Changes to a nanobody against Eremothecium AGR378Cp

Target, AGR378Cp from Eremothecium: MAGSEVARRPVQIAEFKTAVRELSQQELAAARQALEARARQLARTSERLARHVQELEQQEGEGGNLALFRTSLRENEVVLGNCRERLEAVGLEEEFRGYAGATAADGRPQKQARAHN

Starting nanobody, numbered sequentially: QVQLQESGGGLVQAGGSLRLSCAASERLSDLNAVGWFRQGPGKEREFAAAINIFLAVIYYADSVKGRFTISRDNDKNTVYLQMNSLKPDDTAVYYCAATLDRRIVRPIKPSNYDYWGQGTQVTVSS

A model of the two together, with the target as the first chain:
């Protein structure tokens, strides 16, 4: 992912996937709930921005406000996409733990917090 | 380098509410975690609440669970601590702290944090 205009990405999915494996079951469920709520809020914002863009496009043409709202919509969609990607990763981890729990305790720390460092 | 500015402290009657704000000089998405710690008179600084922004997980100290709620506004680069049902024992200087270290999963210790605000006083009267 070279060439990003941002020195640091909002979410680095590979790091996220690694980090979620260290969460307890309760922490993982809480993370999923938080990400779902955030995705819903971002989706509502995208819908509102898209309506504003459509309304402005029906006026006499392109103005500075139209460009601003188009940029805001695009940026919001990127954040929403990143949020949904994280949700997918949490879901895959939940599936893995369900499968691993049925076969053996090869999942993450089951009884105590796992201290790193 | 992260600069943090707390606000929202003050004097409130027991049972009342306050909302603390922590404005960061960096985007919240560039941080790993933001936490709230407090130091009462003659006491050591103790954990109150924290959010691992990277993992989207929130932690509360048992003494505040159910009464305090941590939240954030990414557009304003601000983390909030809504404090309800305040008690005289909640009287303290409240500090906001941040870390960039993504190795910290459960950011509930002061030693997990590299950047600290100046603190804001919360006083809860009987």
């Amino acid at each position: 992912m070279a060439g990003s205009e941002v020195a640091r990405r909002p979410v680095q999915i590979a790091e996220f996937k690694t980090a979620v494996r260290e969460l307890s079951q309760q922490e993982l469920a809480a993370a999923r709930q938080a990400l779902e709520a955030r995705a819903r809020q971002l989706a509502r914002t995208s819908e509102r921005l898209a309506r504003h863009v459509q309304e402005l496009e029906q006026q006499e043409g392109e103005g500075g406000n139209l460009a601003l709202f188009r940029t805001s919509l695009r940026e919001n969609e990127v954040v929403l996409g990143n949020c949904r990607e994280r949700l997918e990763a949490v879901g895959l981890e939940e599936e893995f733990r369900g499968y691993a729990g049925a076969t053996a305790a090869d999942g993450r720390p089951q009884k105590q917090a796992r201290a790193h460092n | 380098q992260v600069q943090l500015q707390e606000s929202g402290g003050g004097l409130v009657q027991a049972g009342g509410s306050l909302r603390l704000s922590c404005a960061a000089s960096e985007r919240l998405s560039d941080l790993n975690a933001v936490g709230w710690f407090r130091q009462g008179p003659g006491k050591e600084r103790e954990f109150a609440a924290a959010i691992n922004i990277f993992l989207a997980v929130i932690y509360y100290a048992d003494s505040v669970k159910g009464r305090f709620t941590i939240s954030r506004d990414n557009d304003k680069n601000t983390v909030y601590l809504q404090m309800n049902s305040l008690k005289p024992d909640d009287t303290a200087v409240y500090y906001c702290a941040a870390t960039l270290d993504r190795r910290i999963v459960r950011p509930i210790k002061p030693s997990n944090y590299d950047y600290w605000g100046q603190g804001t006083q919360v006083t809860v009267s009987s």

All structures and binding outcomes here were predicted from modelled complexes, not measured.

The first mutant combined Ser29→Glu, Ile53→Val and Tyr59→Glu in the binder. Ser29 had no steady contact, Ile53 grazed target Arg86, and Tyr59 lay against target Glu27 and hydrogen-bonded to it. Swapping these in gave a far weaker predicted binder than the starting baseline. No reliable pose emerged. A carboxylate at 59 would probably repel target Glu27.

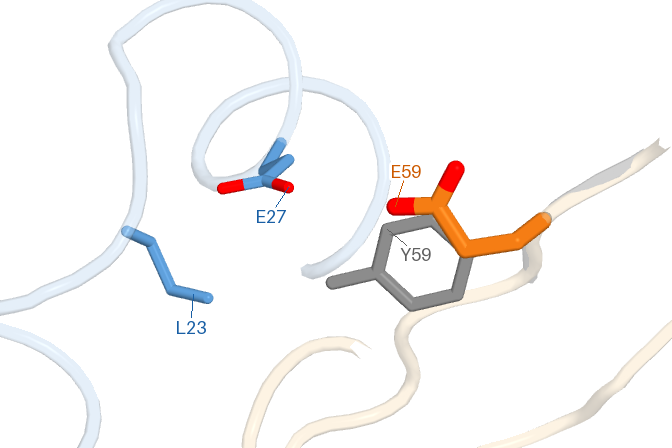
Tyr59→Glu overlaid on the earlier pose near target Leu23 and Glu27, with the old side chain gray, the new one orange and target residues blue. Dashes in these pictures mark polar contacts in a single prediction; the discussion ignores those that don't recur across predictions.

Val105→Ala and Arg106→Thr came next, in CDR3. Val105 rested on target Glu22, while Arg106 hydrogen-bonded to that residue's backbone and formed a salt bridge with target Glu27. This mutant was predicted to bind far more weakly than the baseline. Its placement was uncertain. Both replacements are shorter, and threonine cannot supply the charge that suited this acidic patch.

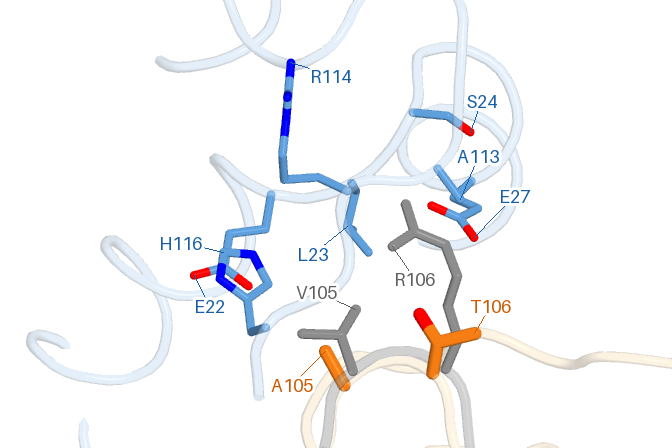
Arg106→Thr and Val105→Ala overlaid on the earlier pose near target Glu22 and Glu27.

Ser29→Asn, Phe54→Met and Ile58→Glu were tried together. Only Phe54 had steady contacts, with target Glu15 and Phe16. Predicted target engagement improved, and all three changes entered the baseline. The pose shifted: Met54 kept those neighbours, reached target Val11 and made a backbone hydrogen bond to target Arg86, while Asn29 and Glu58 had no lasting contacts. Binder Leu55 took over target Leu23 from Val57, and binder Arg102 gained target Val11 and the Arg9 backbone. Flexible methionine may have eased this fit, though its effect was not isolated.

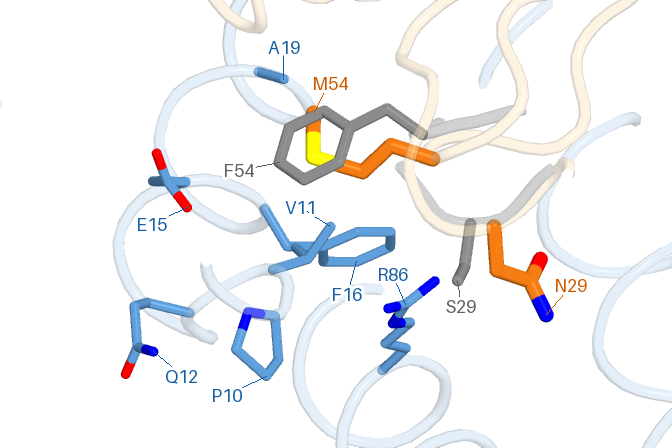
Phe54→Met and Ser29→Asn, with target Val11, Glu15, Phe16 and Arg86.

The next changes were Ala56→Leu, Val57→Ile and Asn112→Gln. Ala56 brushed target Ala34, Val57 sat against target Glu27 and Ala31, and Asn112 had no steady partner. Computed affinity rose, making this the baseline. In a shifted pose, Leu56 covered target Ala34 and Leu35, Ile57 added target Leu23, and Gln112 stayed free. Binder Leu55 lost target Val20, and binder Arg27 approached the like-charged target Arg8. The larger aliphatic side chains probably buried more of the nonpolar helical surface.

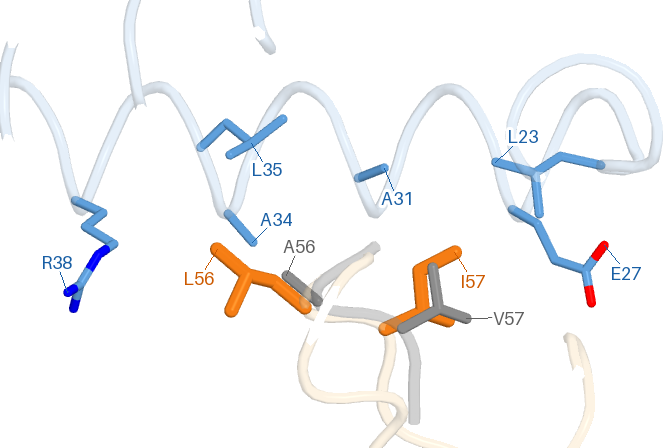
Val57→Ile and Ala56→Leu, with target Leu23, Ala31, Ala34 and Leu35.

Arg27→Glu, Met54→Ile and Leu55→Met followed. Binder Arg27 lay near target Arg8, Met54 contacted target Glu15, Phe16 and Arg86, and Leu55 nestled against target Phe16, Ala19 and Leu23. On this prediction, the changes would make binding much weaker. The complex was not modelled reliably. Reversing the charge looked helpful on paper, so altered side-chain shapes at 54 and 55 were the likelier cause.

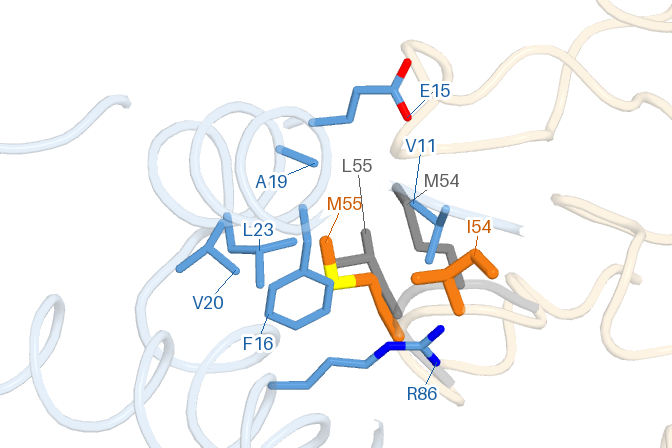
Leu55→Met and Met54→Ile, with target Glu15, Phe16, Ala19 and Leu23.

Another mutant carried Met54→Phe, Leu56→Ala and Ile108→Thr. Met54 sat on target Glu15 and Phe16, Leu56 sat on target Ala34 and Leu35, and Ile108 had no steady contact. Set against the baseline, it was expected to bind far more weakly. It found no convincing pose. Restoring the starting residues at 54 and 56 may have undone their newer packing.

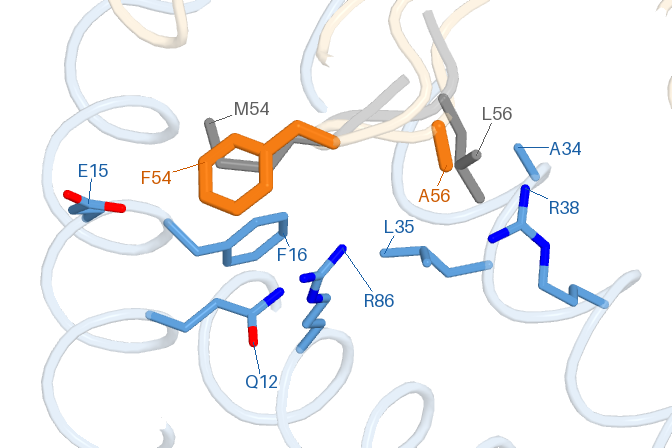
Met54→Phe and Leu56→Ala, with target Phe16, Ala34 and Leu35.

Met54→Phe was then combined with Asn29→Ser and Gln112→Asp. Of the old residues, only Met54 held the target, at Glu15, Phe16 and Arg86. With these swaps, the binder ended up much weaker in the prediction. Phe54 kept those contacts and also leaned on target Arg86, and Ser29 and Asp112 had no steady partners. Binder Leu55 lost target Leu23, perhaps displaced by the rigid ring, but the contacts hardly explained so large a drop.

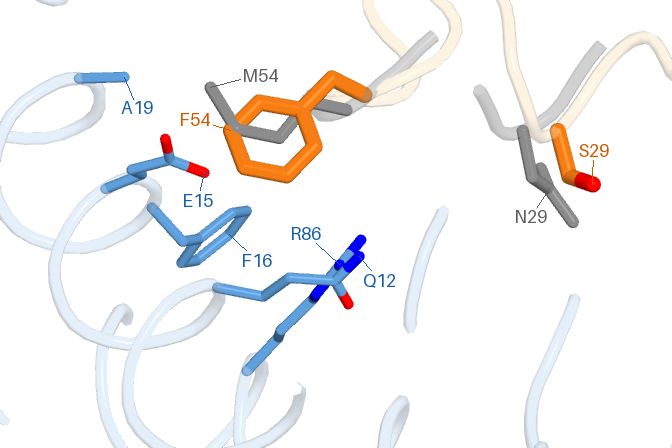
Met54→Phe and Asn29→Ser, with target Glu15, Phe16 and Arg86.

Asp30→Asn and Tyr59→Asp were evaluated together. Asp30 formed a salt bridge with target Arg8, and Tyr59 hydrogen-bonded to target Glu27. This binder was predicted to hold far more weakly than the baseline. No dependable pose was found. One change removed a complementary charge and the other put an acid beside an acid, so either could have been responsible.

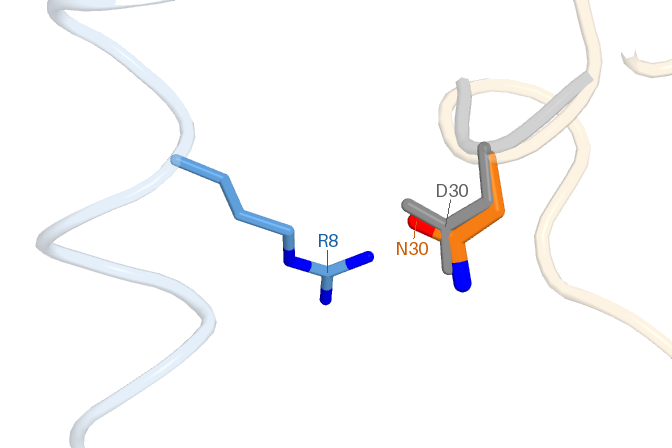
Asp30→Asn overlaid on the earlier pose beside target Arg8.

Leu56→Ile and Arg102→Trp altered the residue lying on target Ala34 and Leu35 and the one salt-bridged to target Glu15, respectively. Modelled engagement was greatly reduced. The binder's position was left unresolved. Tryptophan cannot replace the ion pair, and isoleucine's branching near the backbone may also have fitted poorly.

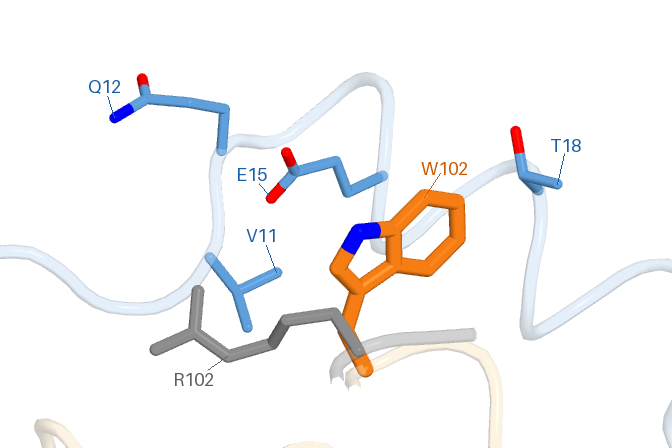
Arg102→Trp, with target Val11, Gln12, Glu15 and Thr18.

Next came Leu55→Val, Leu56→Glu and Arg102→Tyr. Leu55 touched target Phe16, Ala19 and Leu23, Leu56 touched target Ala34 and Leu35, and Arg102 paired with target Glu15. Predicted affinity declined steeply from the baseline. There was no trustworthy pose to inspect. Shortening one hydrophobic side chain, charging another and removing the salt bridge could each have contributed.

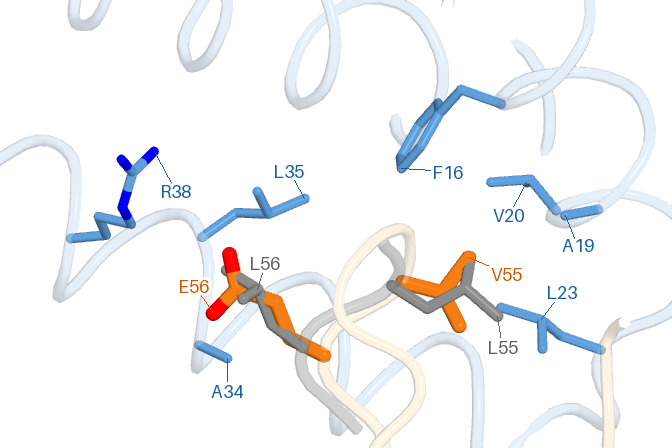
Leu55→Val and Leu56→Glu, with target Phe16, Ala19, Leu23 and Leu35.

Asn29→Ser and Met54→Phe were tested again, now with Ile108→Leu. Met54 met target Glu15, Phe16 and Arg86, while the other two lacked steady contacts. By this prediction, binding would be weaker. Ser29 skimmed target Glu5 and Ala7, Leu108 stayed free, and Phe54 kept methionine's contacts while resting on target Arg86. Binder Leu55 again lost target Leu23, suggesting that the ring disturbed its neighbour's packing.

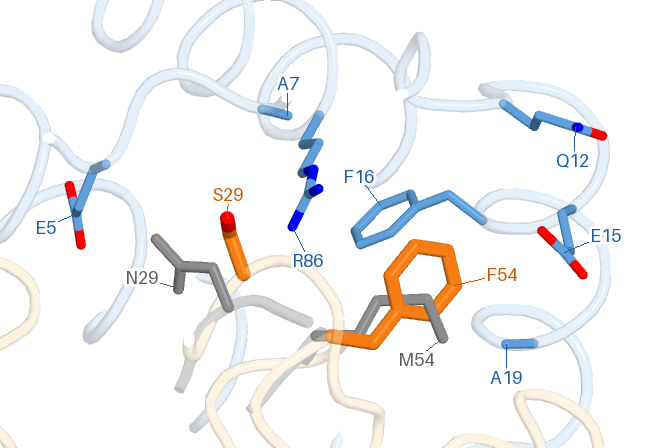
Met54→Phe and Asn29→Ser, with target Glu5, Ala7, Phe16 and Arg86.

Met54→Phe was also paired with Leu56→Glu, changing residues that lay against target Glu15 and Phe16 and against target Ala34 and Leu35, respectively. Compared with the baseline, the mutant was computed to bind much more weakly. It lacked a credible pose. Beyond any cost of the ring, a carboxylate on that nonpolar patch would probably shed water without compensation.

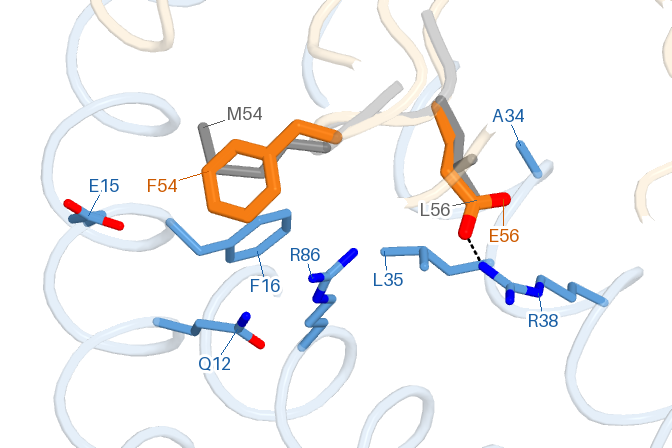
Met54→Phe and Leu56→Glu, with target Phe16, Ala34, Leu35 and Arg38.

Met54→Tyr, Arg102→Tyr and Val105→Tyr formed the next mutant. Met54 touched target Glu15, Phe16 and Arg86, Arg102 paired with target Glu15, and Val105 touched target Ala19 and Glu22. Swapping in the tyrosines left a far weaker predicted binder. Its docking was uncertain. The rings may have crowded the target helix, and the charge at 102 was gone.

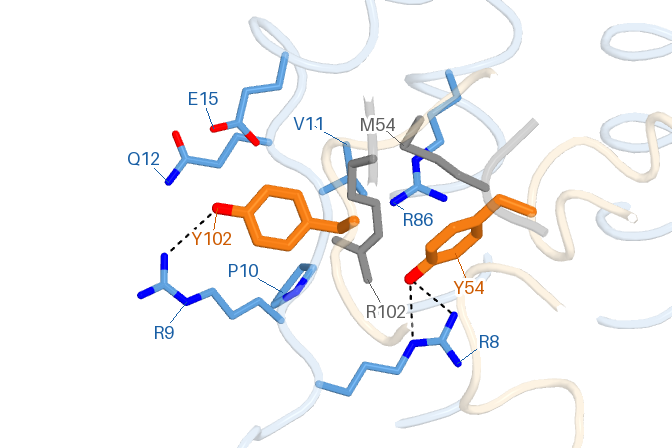
Met54→Tyr and Arg102→Tyr, with target Val11, Glu15 and Arg86.

Asp30→Lys, Tyr59→Asn and Arg106→His were evaluated as a set. Asp30 paired with target Arg8, Tyr59 and Arg106 both engaged target Glu27, and Arg106 also bonded to the target Glu22 backbone. The mutant was expected to bind far less strongly than the baseline. No pose was well supported. Lysine would likely repel target Arg8, while asparagine and mostly neutral histidine might fall short of target Glu27.

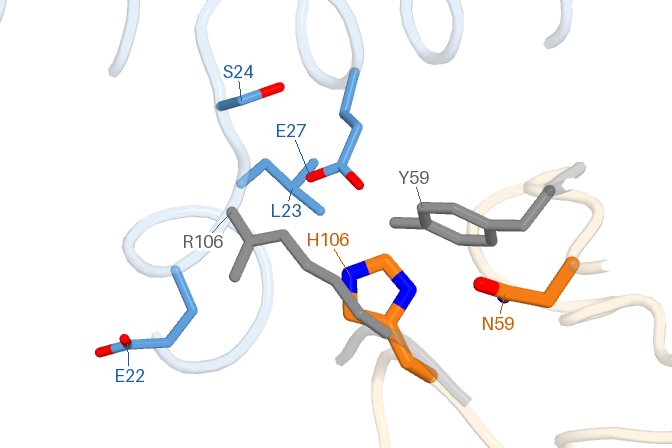
Arg106→His and Tyr59→Asn, with target Glu22 and Glu27.

Asn29→Ser and Asn32→Ala changed two CDR1 residues that had no steady target contact. Predicted engagement improved, and the mutant became the baseline. Ser29 hydrogen-bonded to the backbone of target Glu5 and settled against target Ala7, while Ala32 made no lasting contact. Binder Leu56 gained target Arg38, although binder Asp75 neared the like-charged target Glu5. Ser29 had not made this bond in designs with Phe54 and Asn32, so its benefit probably depended on context, perhaps on Ala32 reshaping the loop.

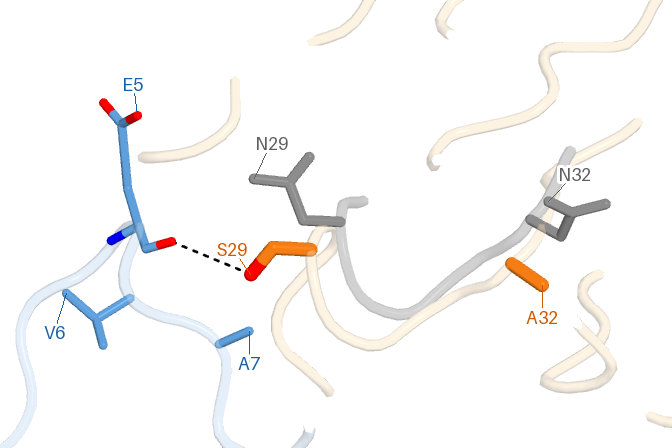
Asn29→Ser and Asn32→Ala, with target Glu5, Val6 and Ala7.

Glu26→Asp, Leu55→Trp and Arg106→Tyr were then introduced. Glu26 formed a salt bridge with target Arg8, Leu55 lay on target Phe16, Ala19 and Leu23, and Arg106 held target Glu27 and the Glu22 backbone. Computed affinity fell far below the baseline. The model gave no firm placement. Aspartate's shorter reach, tryptophan's bulk and the lost positive charge were all plausible causes.

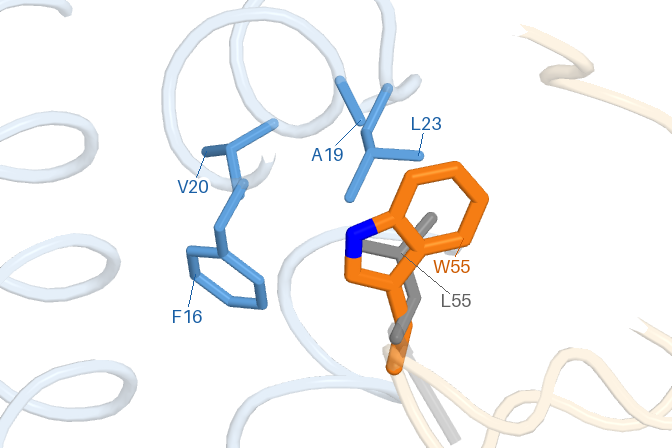
Leu55→Trp overlaid on the earlier pose near target Phe16, Ala19, Val20 and Leu23.

The best design overall was the Asn29→Ser, Asn32→Ala mutant, with a confidently modelled interface and far stronger predicted binding than the start. Its net changes were Asn32→Ala, Phe54→Met, Ala56→Leu, Val57→Ile, Ile58→Glu and Asn112→Gln.

Final sequence: QVQLQESGGGLVQAGGSLRLSCAASERLSDLAAVGWFRQGPGKEREFAAAINIMLLIEYYADSVKGRFTISRDNDKNTVYLQMNSLKPDDTAVYYCAATLDRRIVRPIKPSQYDYWGQGTQVTVSS

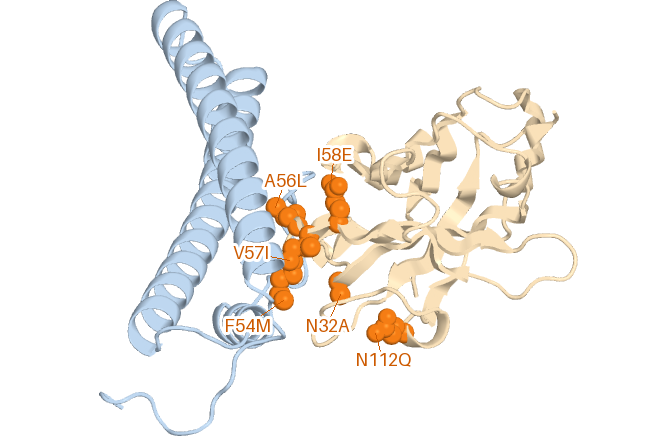
The whole final complex, with the target pale blue, the binder pale orange and side chains differing from the start as orange spheres.

The predictions favored a nonpolar CDR2 core on the target's helices: flexible Met54 on Val11, Glu15 and Phe16, Leu55 on Phe16, Ala19 and Leu23, Leu56 on Ala34, Leu35 and Arg38, and Ile57 on Leu23, Glu27 and Ala31. Around it, they favored binder Arg102 opposite target Glu15, binder Arg106 and Tyr59 at target Glu27, and compact binder Val105 on target Ala19 and Glu22. The target's N-terminal loop suited acidic binder residues at 26 and 30, near its Arg8 and Arg9, and a small hydrogen-bonding Ser29 at its Glu5 backbone.

The predictions disfavored aromatic rings at binder position 54, departures from leucine at 55 or 56, acids at 59, and loss of the charges at 30, 102 or 106. Every mutant carried several changes, so these preferences remained inferences from combinations.